Biochemist: The target is a thioredoxin from Bacteroidota, possibly a single domain of the protein, and the binder is a 64-residue minibinder.

The target sequence is MLLTAALLTPACGSNAAKDSQAKAQKSTAEQSNVMHLTKAEFLTKVYNYEKNPKEWKYEGKLPAIVDFYATWCGPCKMVAPILEELAGEYKGKIVVYKIDTDKEPELSAAFGIRSIPTLLFIPAEGTPQVSQGAMPKDALKKAIDEFLLGNKK

The starting binder is GKYYFYSPTGVDENGKPNLLTPEKFAERRYYYEKYLKKENPKKYKIYMKELEKLEKIYLEAEKQ

In silico complex, binder last:
């Protein structure tokens, strides 16, 4: 008839909770539009400065922003959500990478990072530009539109 | 924020090599020895090793 009373709440709850946790973890990873890079990944996806020390040779297809940050850095924390928003808004047009300077000291040394955040703006063609310090969303959108995407008008 | 050209093998705003000249290597080494060594000895060790590696790579590339 109803079969409702015999339903073991713990068993149904446990299975549902398990599936929800697994999906939430996957959904969170899929929802993030920024990509955290190790040194090895940076060399293959962005620029192999060990093989090409005298000239910039971008490895990617889309223009990119690289955010050199640290978890303790207040201004970095202010920029992070803005970059997440912009990565979503410009999905398919740019890529946003993040580099934790405490976890990737070799990259930080290679780029001479002295202050954070440091943002590297990488056009699909040509040489990158660097901005030091936090930027408001307007300035970031302008840099994306004009420098990365070439909307020079 | 202002935009600055800055990369290990790039050029500055005047078209000159940035970060990989002997002067720039010496400047970084001085900063690491004067400040970083005391503040964070573990990071200093890593940074100096990477700087020395980059200097070797750059000098070999300059020969050819």
């Amino acid at each position: 008839m109803l079969l409702t009373a015999a339903l073991l709440t713990p068993a149904c709850g446990s299975n549902a909770a398990k599936d929800s946790q697994a999906k939430a973890q996957k959904s969170t990873a899929e929802q993030s539009n920024v990509m955290h890079l190790t040194k090895a990944e940076f060399l293959t996806k962005v620029y192999n400065y060990e093989k090409n020390p005298k000239e910039w040779k971008y490895e990617g297809k889309l223009p990119a922003i690289v955010d050199f940050y640290a978890t303790w850095c207040g201004p970095c924390k202010m920029v992070a959500p803005i970059l997440e928003e912009l990565a979503g808004e410009y999905k398919g047009k740019i890529v946003v990478y993040k580099i934790d300077t405490d976890k990737e000291p070799e990259l930080s040394a290679a780029f001479g990072i002295r202050s954070i955040p440091t943002l590297l703006f990488i056009p699909a063609e040509g040489t990158p530009q660097v901005s030091q310090g936090a930027m408001p969303k307007d300035a970031l959108k302008k840099a994306i539109d004009e420098f990365l995407l070439g909307n020079k008008k | 924020g202002k935009y600055y050209f800055y990369s290990p093998t790039g050029v500055d705003e005047n078209g000159k090599p940035n970060l990989l000249t002997p002067e720039k290597f010496a400047e970084r080494r001085y900063y690491y020895e004067k400040y970083l060594k005391k503040e964070n000895p573990k990071k200093y060790k890593i940074y100096m090793k990477e700087l020395e590696k980059l200097e070797k790579i750059y000098l070999e590339a300059e020969k050819q």

Where does it sit?

Structural biologist: Its two helices face the target's helical stretch from Pro105 to Phe111, and the second extends to the loop around Tyr49 and Lys54. The binder's long N-terminal loop reaches the target's strand at Val130. All structures and binding effects here come from prediction, not from bench measurements.

Biochemist: What does Tyr6Trp do? That binder loop tyrosine rests against the target's Val130.

Structural biologist: It is predicted to be harmless but no better, so the parent sequence stays. The binder shifts, and Trp6 lies against the target's Lys54, Glu55, Trp56 and Thr127, while binder Tyr3 leaves Met135 and Ala143. The gains and losses may cancel.

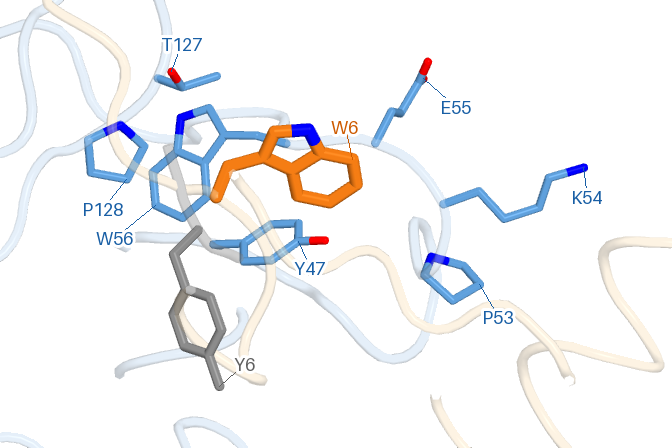
Tyr6Trp overlaid near target Lys54, Glu55 and Trp56, with the old side chain gray, the new one orange and target residues blue. The close-ups each come from a single predicted structure, whose polar contacts are dashed; some don't hold up in repeat predictions, and the text doesn't count them.

Biochemist: Suppose Tyr6Trp comes with Leu19Phe, at a loop leucine that only grazes the target's Phe111.

Structural biologist: The pair is expected to help and becomes the parent sequence. In a shifted pose, Phe19 nestles against the target's Tyr47, Ala110 and Phe111, while Trp6 just brushes Gln129. Since Trp6 alone makes little difference, the likely source is the new ring filling a hydrophobic, aromatic patch.

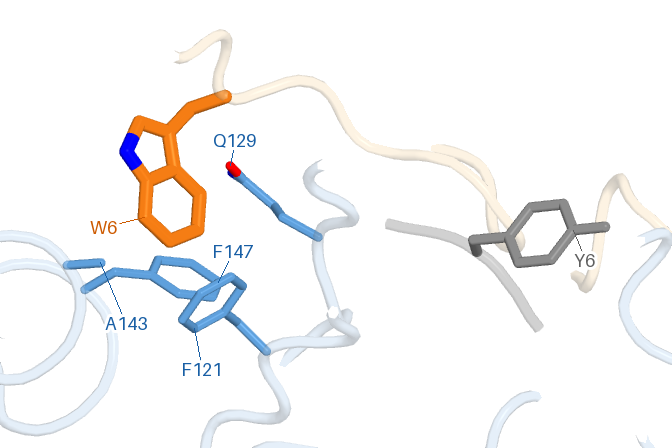
Tyr6Trp, with the poses overlaid, near target Phe121, Gln129 and Phe147.

Biochemist: What about Phe5Ile, Arg28His and Leu54Val? Phe5 skims the target's Val130, Arg28 hydrogen-bonds to the backbone of Ala109 and Ala110, and Leu54 touches Tyr49 and Ala110.

Structural biologist: This mutant is predicted to be harmful and is dropped. It has no reliable placement on the target. All three side chains shrink and may fall short of their partners, but none can be singled out.

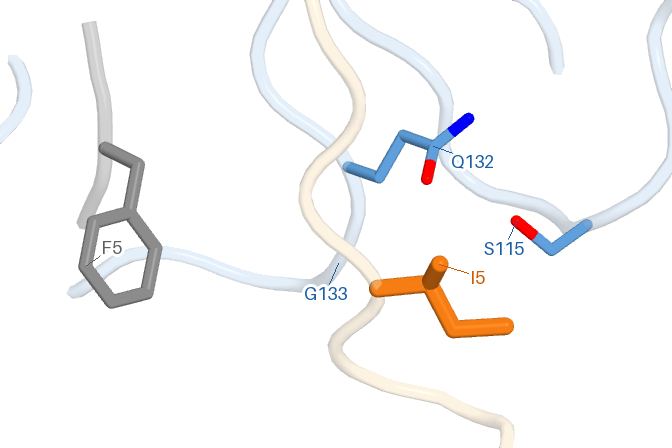
Phe5Ile, overlaid on the parent's pose, near target Ser115, Gln132 and Gly133.

Biochemist: Binder Gly10 has no lasting contact with the target. How does Gly10Leu fare?

Structural biologist: It is expected to help, and we keep it. Leu10 meets the target's Phe111, Pro128 and Val130, and binder Tyr3 regains Met135. The leucine probably covers nonpolar surface that glycine leaves open, and it may also steady the loop.

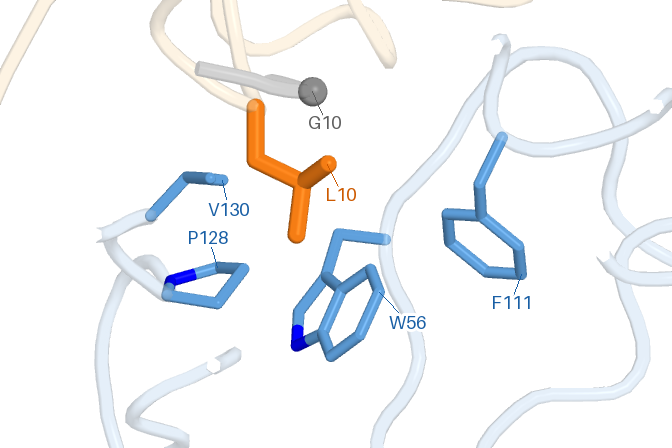
Gly10Leu beside target Trp56, Phe111, Pro128 and Val130.

Biochemist: Take Pro8Ile with Phe19Leu. Pro8 lightly touches the target's Val130, and Phe19 sits against its Tyr47, Ala110 and Phe111.

Structural biologist: Together they are expected to hurt, so the parent stands. Ile8 forms a backbone hydrogen bond with Val130, but Leu19 retains only Phe111. That fits a preference for an aromatic ring at 19, though Ile8 could share the blame.

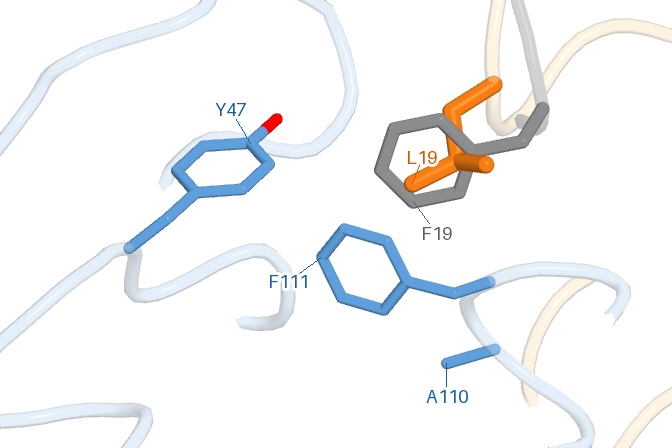
Phe19Leu beside target Tyr47, Ala110 and Phe111.

Biochemist: And Arg28Lys? In the first helix, Arg28 bonds to the target's backbone at Ala109 and Ala110 and leans on Gly112.

Structural biologist: That one is predicted to be helpful and joins the parent sequence. Lys28 keeps Gly112 but gives up those bonds, while binder Tyr32 gains one to the backbone of Ala109, and Tyr3 loses Met135. Perhaps the slimmer side chain keeps the positive charge while making room for Tyr32.

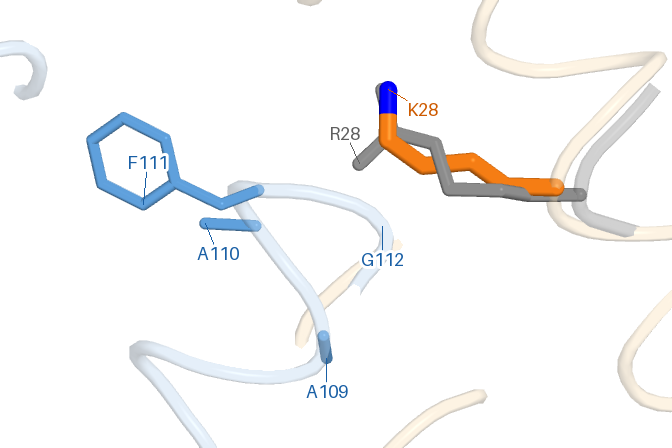
Arg28Lys beside target Ala109, Ala110 and Gly112.

Biochemist: Consider Phe5Asn, Leu10Val and Tyr31Arg. Phe5 now contacts the target's Phe121, Gln129 and Phe147, Leu10 its Phe111, Leu120 and Val130, and Tyr31 its Arg114.

Structural biologist: The combination is predicted to be very harmful and is discarded, with no trustworthy complex to inspect. Plausibly Asn5 and Val10 cover less hydrophobic surface and Arg31 repels Arg114, but these effects can't be separated.

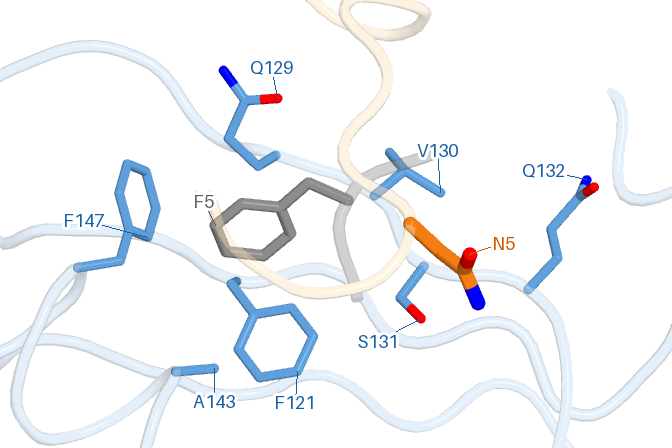
Phe5Asn, overlaid on the parent's pose, near target Phe121, Gln129 and Phe147.

Biochemist: What of Tyr4Val, Leu20Ala and Glu50Val? Tyr4 grazes the target's Ala143 and Glu146, and Leu20 touches Tyr49 and Pro53. Binder Glu50 lies against Glu106 and Ala109 and forms a salt bridge with Lys39, although the target's own Glu50 is close.

Structural biologist: They are expected to hurt badly and are left behind. Val4 only skims Val130 and Ser131, Ala20 hardly reaches Pro53, and Val50 keeps Glu106 and Ala109 without the salt bridge. Binder Tyr32 also loses its hydrogen bond. New polar contacts from binder Lys28 and Lys53 apparently can't compensate.

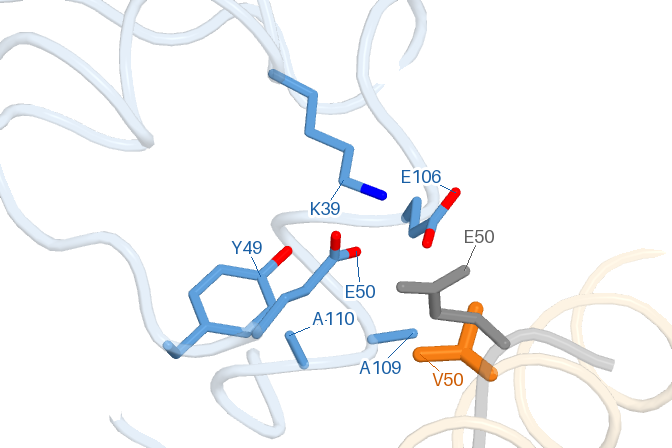
Glu50Val beside target Lys39, Glu106 and Ala109.

Biochemist: Near the binder's C-terminus, Ala61 rests on the target's Lys54 and Glu62 brushes it. What happens with Ala61Leu and Glu62Leu?

Structural biologist: The pair is expected to hurt a great deal, so it isn't kept. The binder has no dependable pose. Extra bulk at 61 could crowd Lys54, and leucine at 62 removes a complementary charge; either might matter.

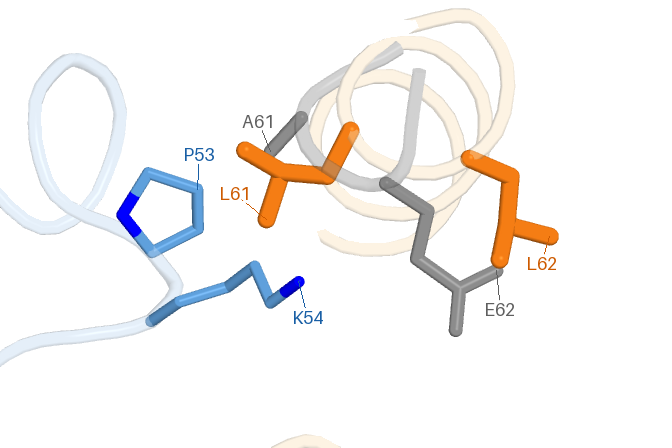
Ala61Leu and Glu62Leu, overlaid on the parent's pose, near target Pro53 and Lys54.

Biochemist: Binder Tyr47 lies across the target's Pro105, Ser108 and Ala109. What does Tyr47Ile do?

Structural biologist: It is predicted to be harmless, without a gain, and the tyrosine stays. Ile47 holds Pro105 and Ala109, and binder Lys28, Lys43 and Leu51 pick up contacts there, while others lapse, including Tyr32's hydrogen bond. A smaller nonpolar group seems adequate here.

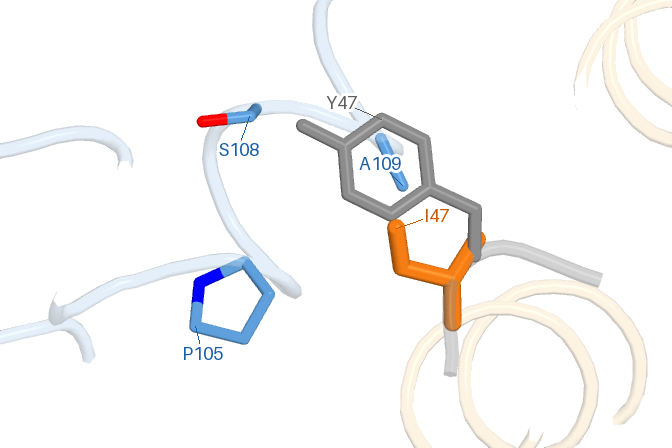
Tyr47Ile beside target Pro105, Ser108 and Ala109.

Biochemist: And Ser7Pro, where the serine makes glancing contact with the target's Val130 and Gln132?

Structural biologist: It is expected to make little difference, and the parent is unchanged. Pro7 has no persistent contact, which suggests the serine contributes little in this parent.

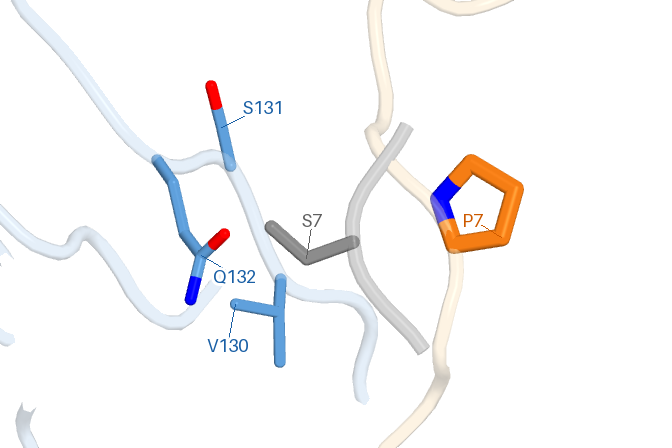
Ser7Pro near target Val130, Ser131 and Gln132.

Biochemist: Tyr44, in the binder's second helix, has no steady partner on the target. How about Tyr44Phe?

Structural biologist: Removing that hydroxyl is predicted to be helpful, and Phe44 is carried forward. It makes no steady contact either, so the interface doesn't explain the gain. Better packing within the binder is only a guess.

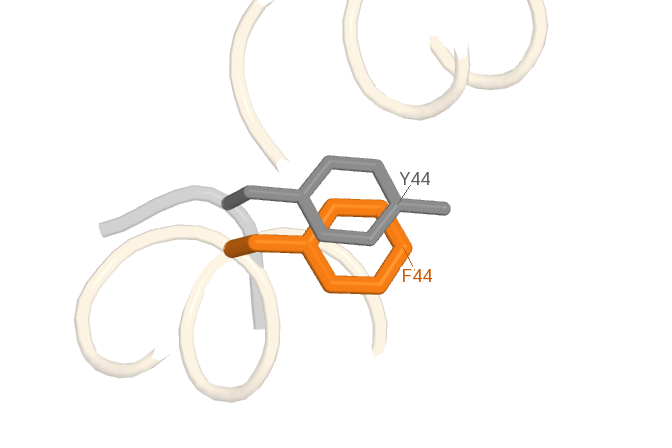
Tyr44Phe, with no target residue near enough to draw.

Biochemist: What about Glu50Tyr? The binder's glutamate still pairs with the target's Lys39 and touches Glu106 and Ala109.

Structural biologist: This mutation is predicted to be very harmful, so the glutamate remains. Tyr50 reaches the target's Pro105 and Glu106 but loses the salt bridge, while binder Lys28 and Tyr32 slip from Gly112 and Ala109. Binder Lys53 pairs with Glu106, yet lost charge and added bulk probably outweigh that.

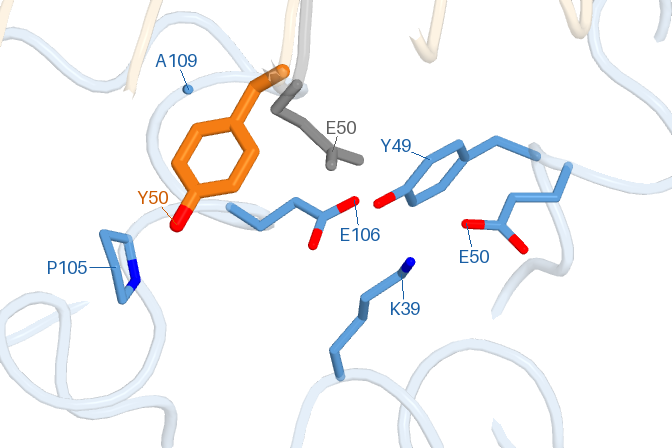
Glu50Tyr beside target Lys39, Pro105 and Glu106.

Biochemist: Binder Leu20 currently rests on the target's Pro53. What does Leu20Ser do?

Structural biologist: It is expected to hurt severely and is set aside. Ser20 scarcely reaches Pro53, and binder Tyr32 loses its bond to Ala109, although Phe19 picks up the target's Tyr49. As with the alanine mutant, a small side chain seems unable to anchor this loop.

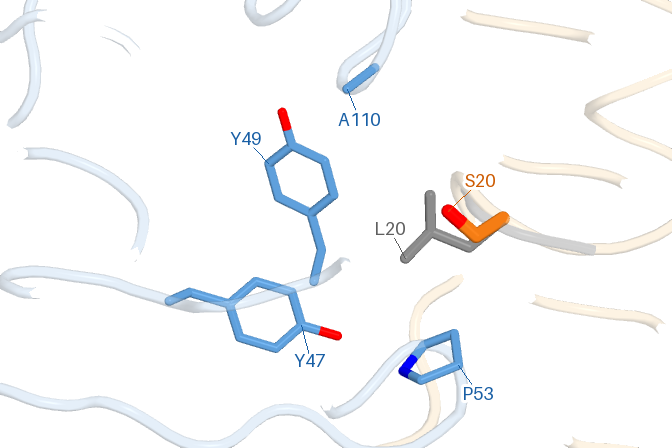
Leu20Ser beside target Tyr47, Tyr49 and Pro53.

Biochemist: Take Thr9Asp and Glu39Lys. Thr9 just brushes the target's Gln129, and Glu39 has no stable contact.

Structural biologist: The mutant is predicted to be harmful and isn't adopted. Neither new residue engages the target, and binder Glu62 stops nestling against Lys54. The contacts offer no clear explanation.

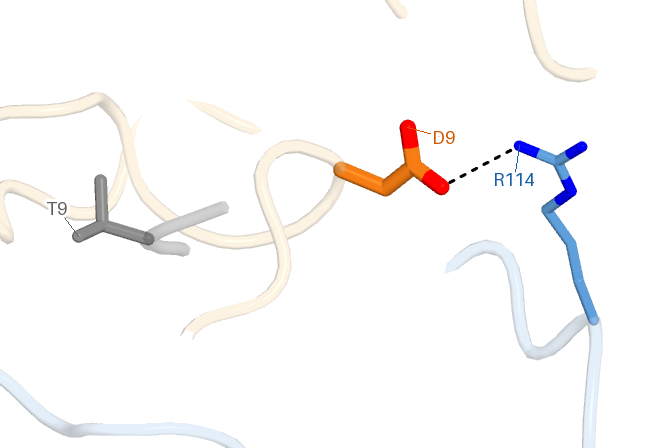
Thr9Asp, with the poses overlaid, near target Arg114.

Biochemist: And Glu50Met, replacing the binder glutamate that pairs with the target's Lys39 beside Glu106 and Ala109?

Structural biologist: It is expected to hurt greatly, and the parent stays. No convincing pose emerges. Methionine is flexible and near glutamate in size, so bulk is an unlikely cause. Valine, tyrosine and methionine all lack the negative charge, which points to the salt bridge.

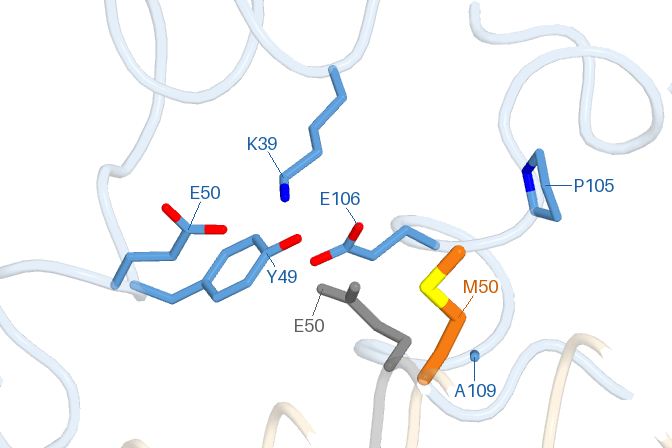
Glu50Met near target Lys39, Glu106 and Ala109.

Biochemist: What about Lys2Arg, Pro17Met and Glu62Lys? Lys2 has no regular partner, Pro17 sits against the target's Lys54 and Glu55, and Glu62 now forms a salt bridge with Lys54.

Structural biologist: These are predicted to be very harmful and are rejected. The binder's position becomes uncertain. Lys62 would put like charges together, and losing proline could loosen the loop, but neither mutation is isolated.

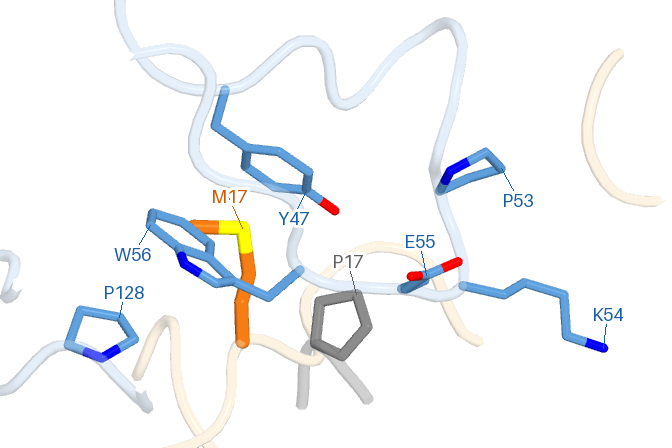
Pro17Met, overlaid on the parent's pose, near target Lys54, Glu55 and Trp56.

Biochemist: How do Pro8Glu, Asn18Leu and Leu36Ile fare? Pro8 grazes the target's Val130, and the other two have no steady contact.

Structural biologist: The trio is expected to help and becomes the parent sequence. Glu8 still only skims Val130, Leu18 and Ile36 stay off the target, and binder Ser7 settles against Gln132. The contacts explain little, and no one mutation can take the credit.

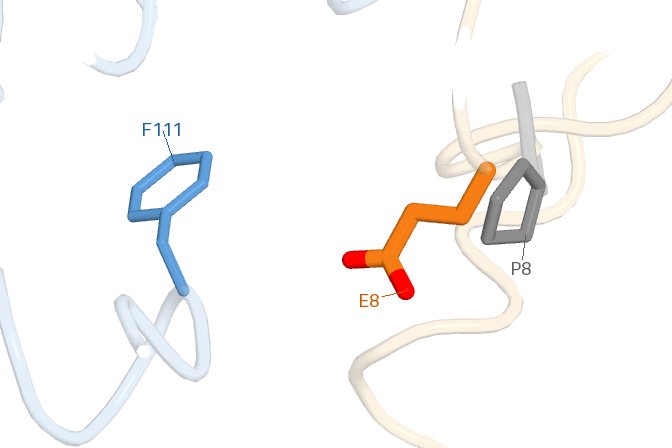
Pro8Glu near target Phe111.

Biochemist: Which design comes out best overall?

Structural biologist: That one, carrying Tyr6Trp, Pro8Glu, Gly10Leu, Asn18Leu, Leu19Phe, Arg28Lys, Leu36Ile and Tyr44Phe. It is predicted to bind far better than the start, with a confidently modelled interface.

Its sequence is GKYYFWSETLVDENGKPLFLTPEKFAEKRYYYEKYIKKENPKKFKIYMKELEKLEKIYLEAEKQ

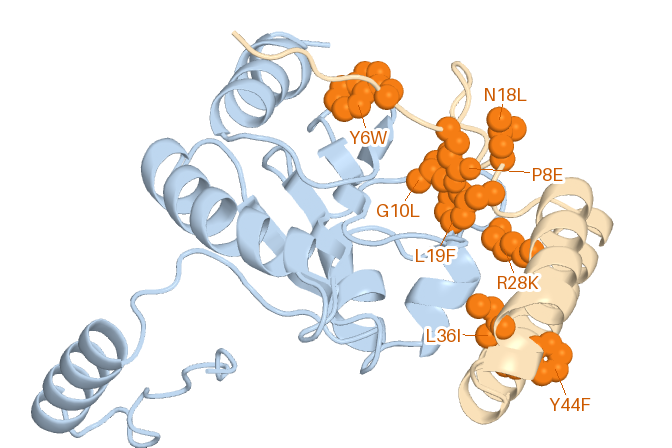
The final complex, with the target pale blue, the binder pale orange and the changed side chains as orange spheres.

Biochemist: So what does this target want from a binder?

Structural biologist: The predictions favor a hydrophobic loop: leucine at binder position 10 against the target's Phe111 and Val130, an aromatic ring at 19 against its Tyr47, Ala110 and Phe111, and leucine at 20 by its Tyr49 and Pro53. Binder Trp6 ends up against the target's Phe121 and Phe147, though it brings no gain alone.

In the binder's helices, they favor lysine over arginine at 28, where Lys28 and Tyr32 finally hydrogen-bond to the target's backbone at Ala110 and Ala109. Position 47 accepts tyrosine or isoleucine, and phenylalanine is preferred at 44 for unclear reasons. Glutamate at 50, paired with the target's Lys39, is strongly favored. Glutamate at 62, facing the target's Lys54, also looks worth keeping, though that evidence comes only from combined mutations.

The predictions argue against uncharged replacements at 50 and small side chains at 20. Less certainly, they also disfavor shrinking the hydrophobic residues at 5, 10 and 19, or placing extra bulk or positive charge next to the target's Lys54.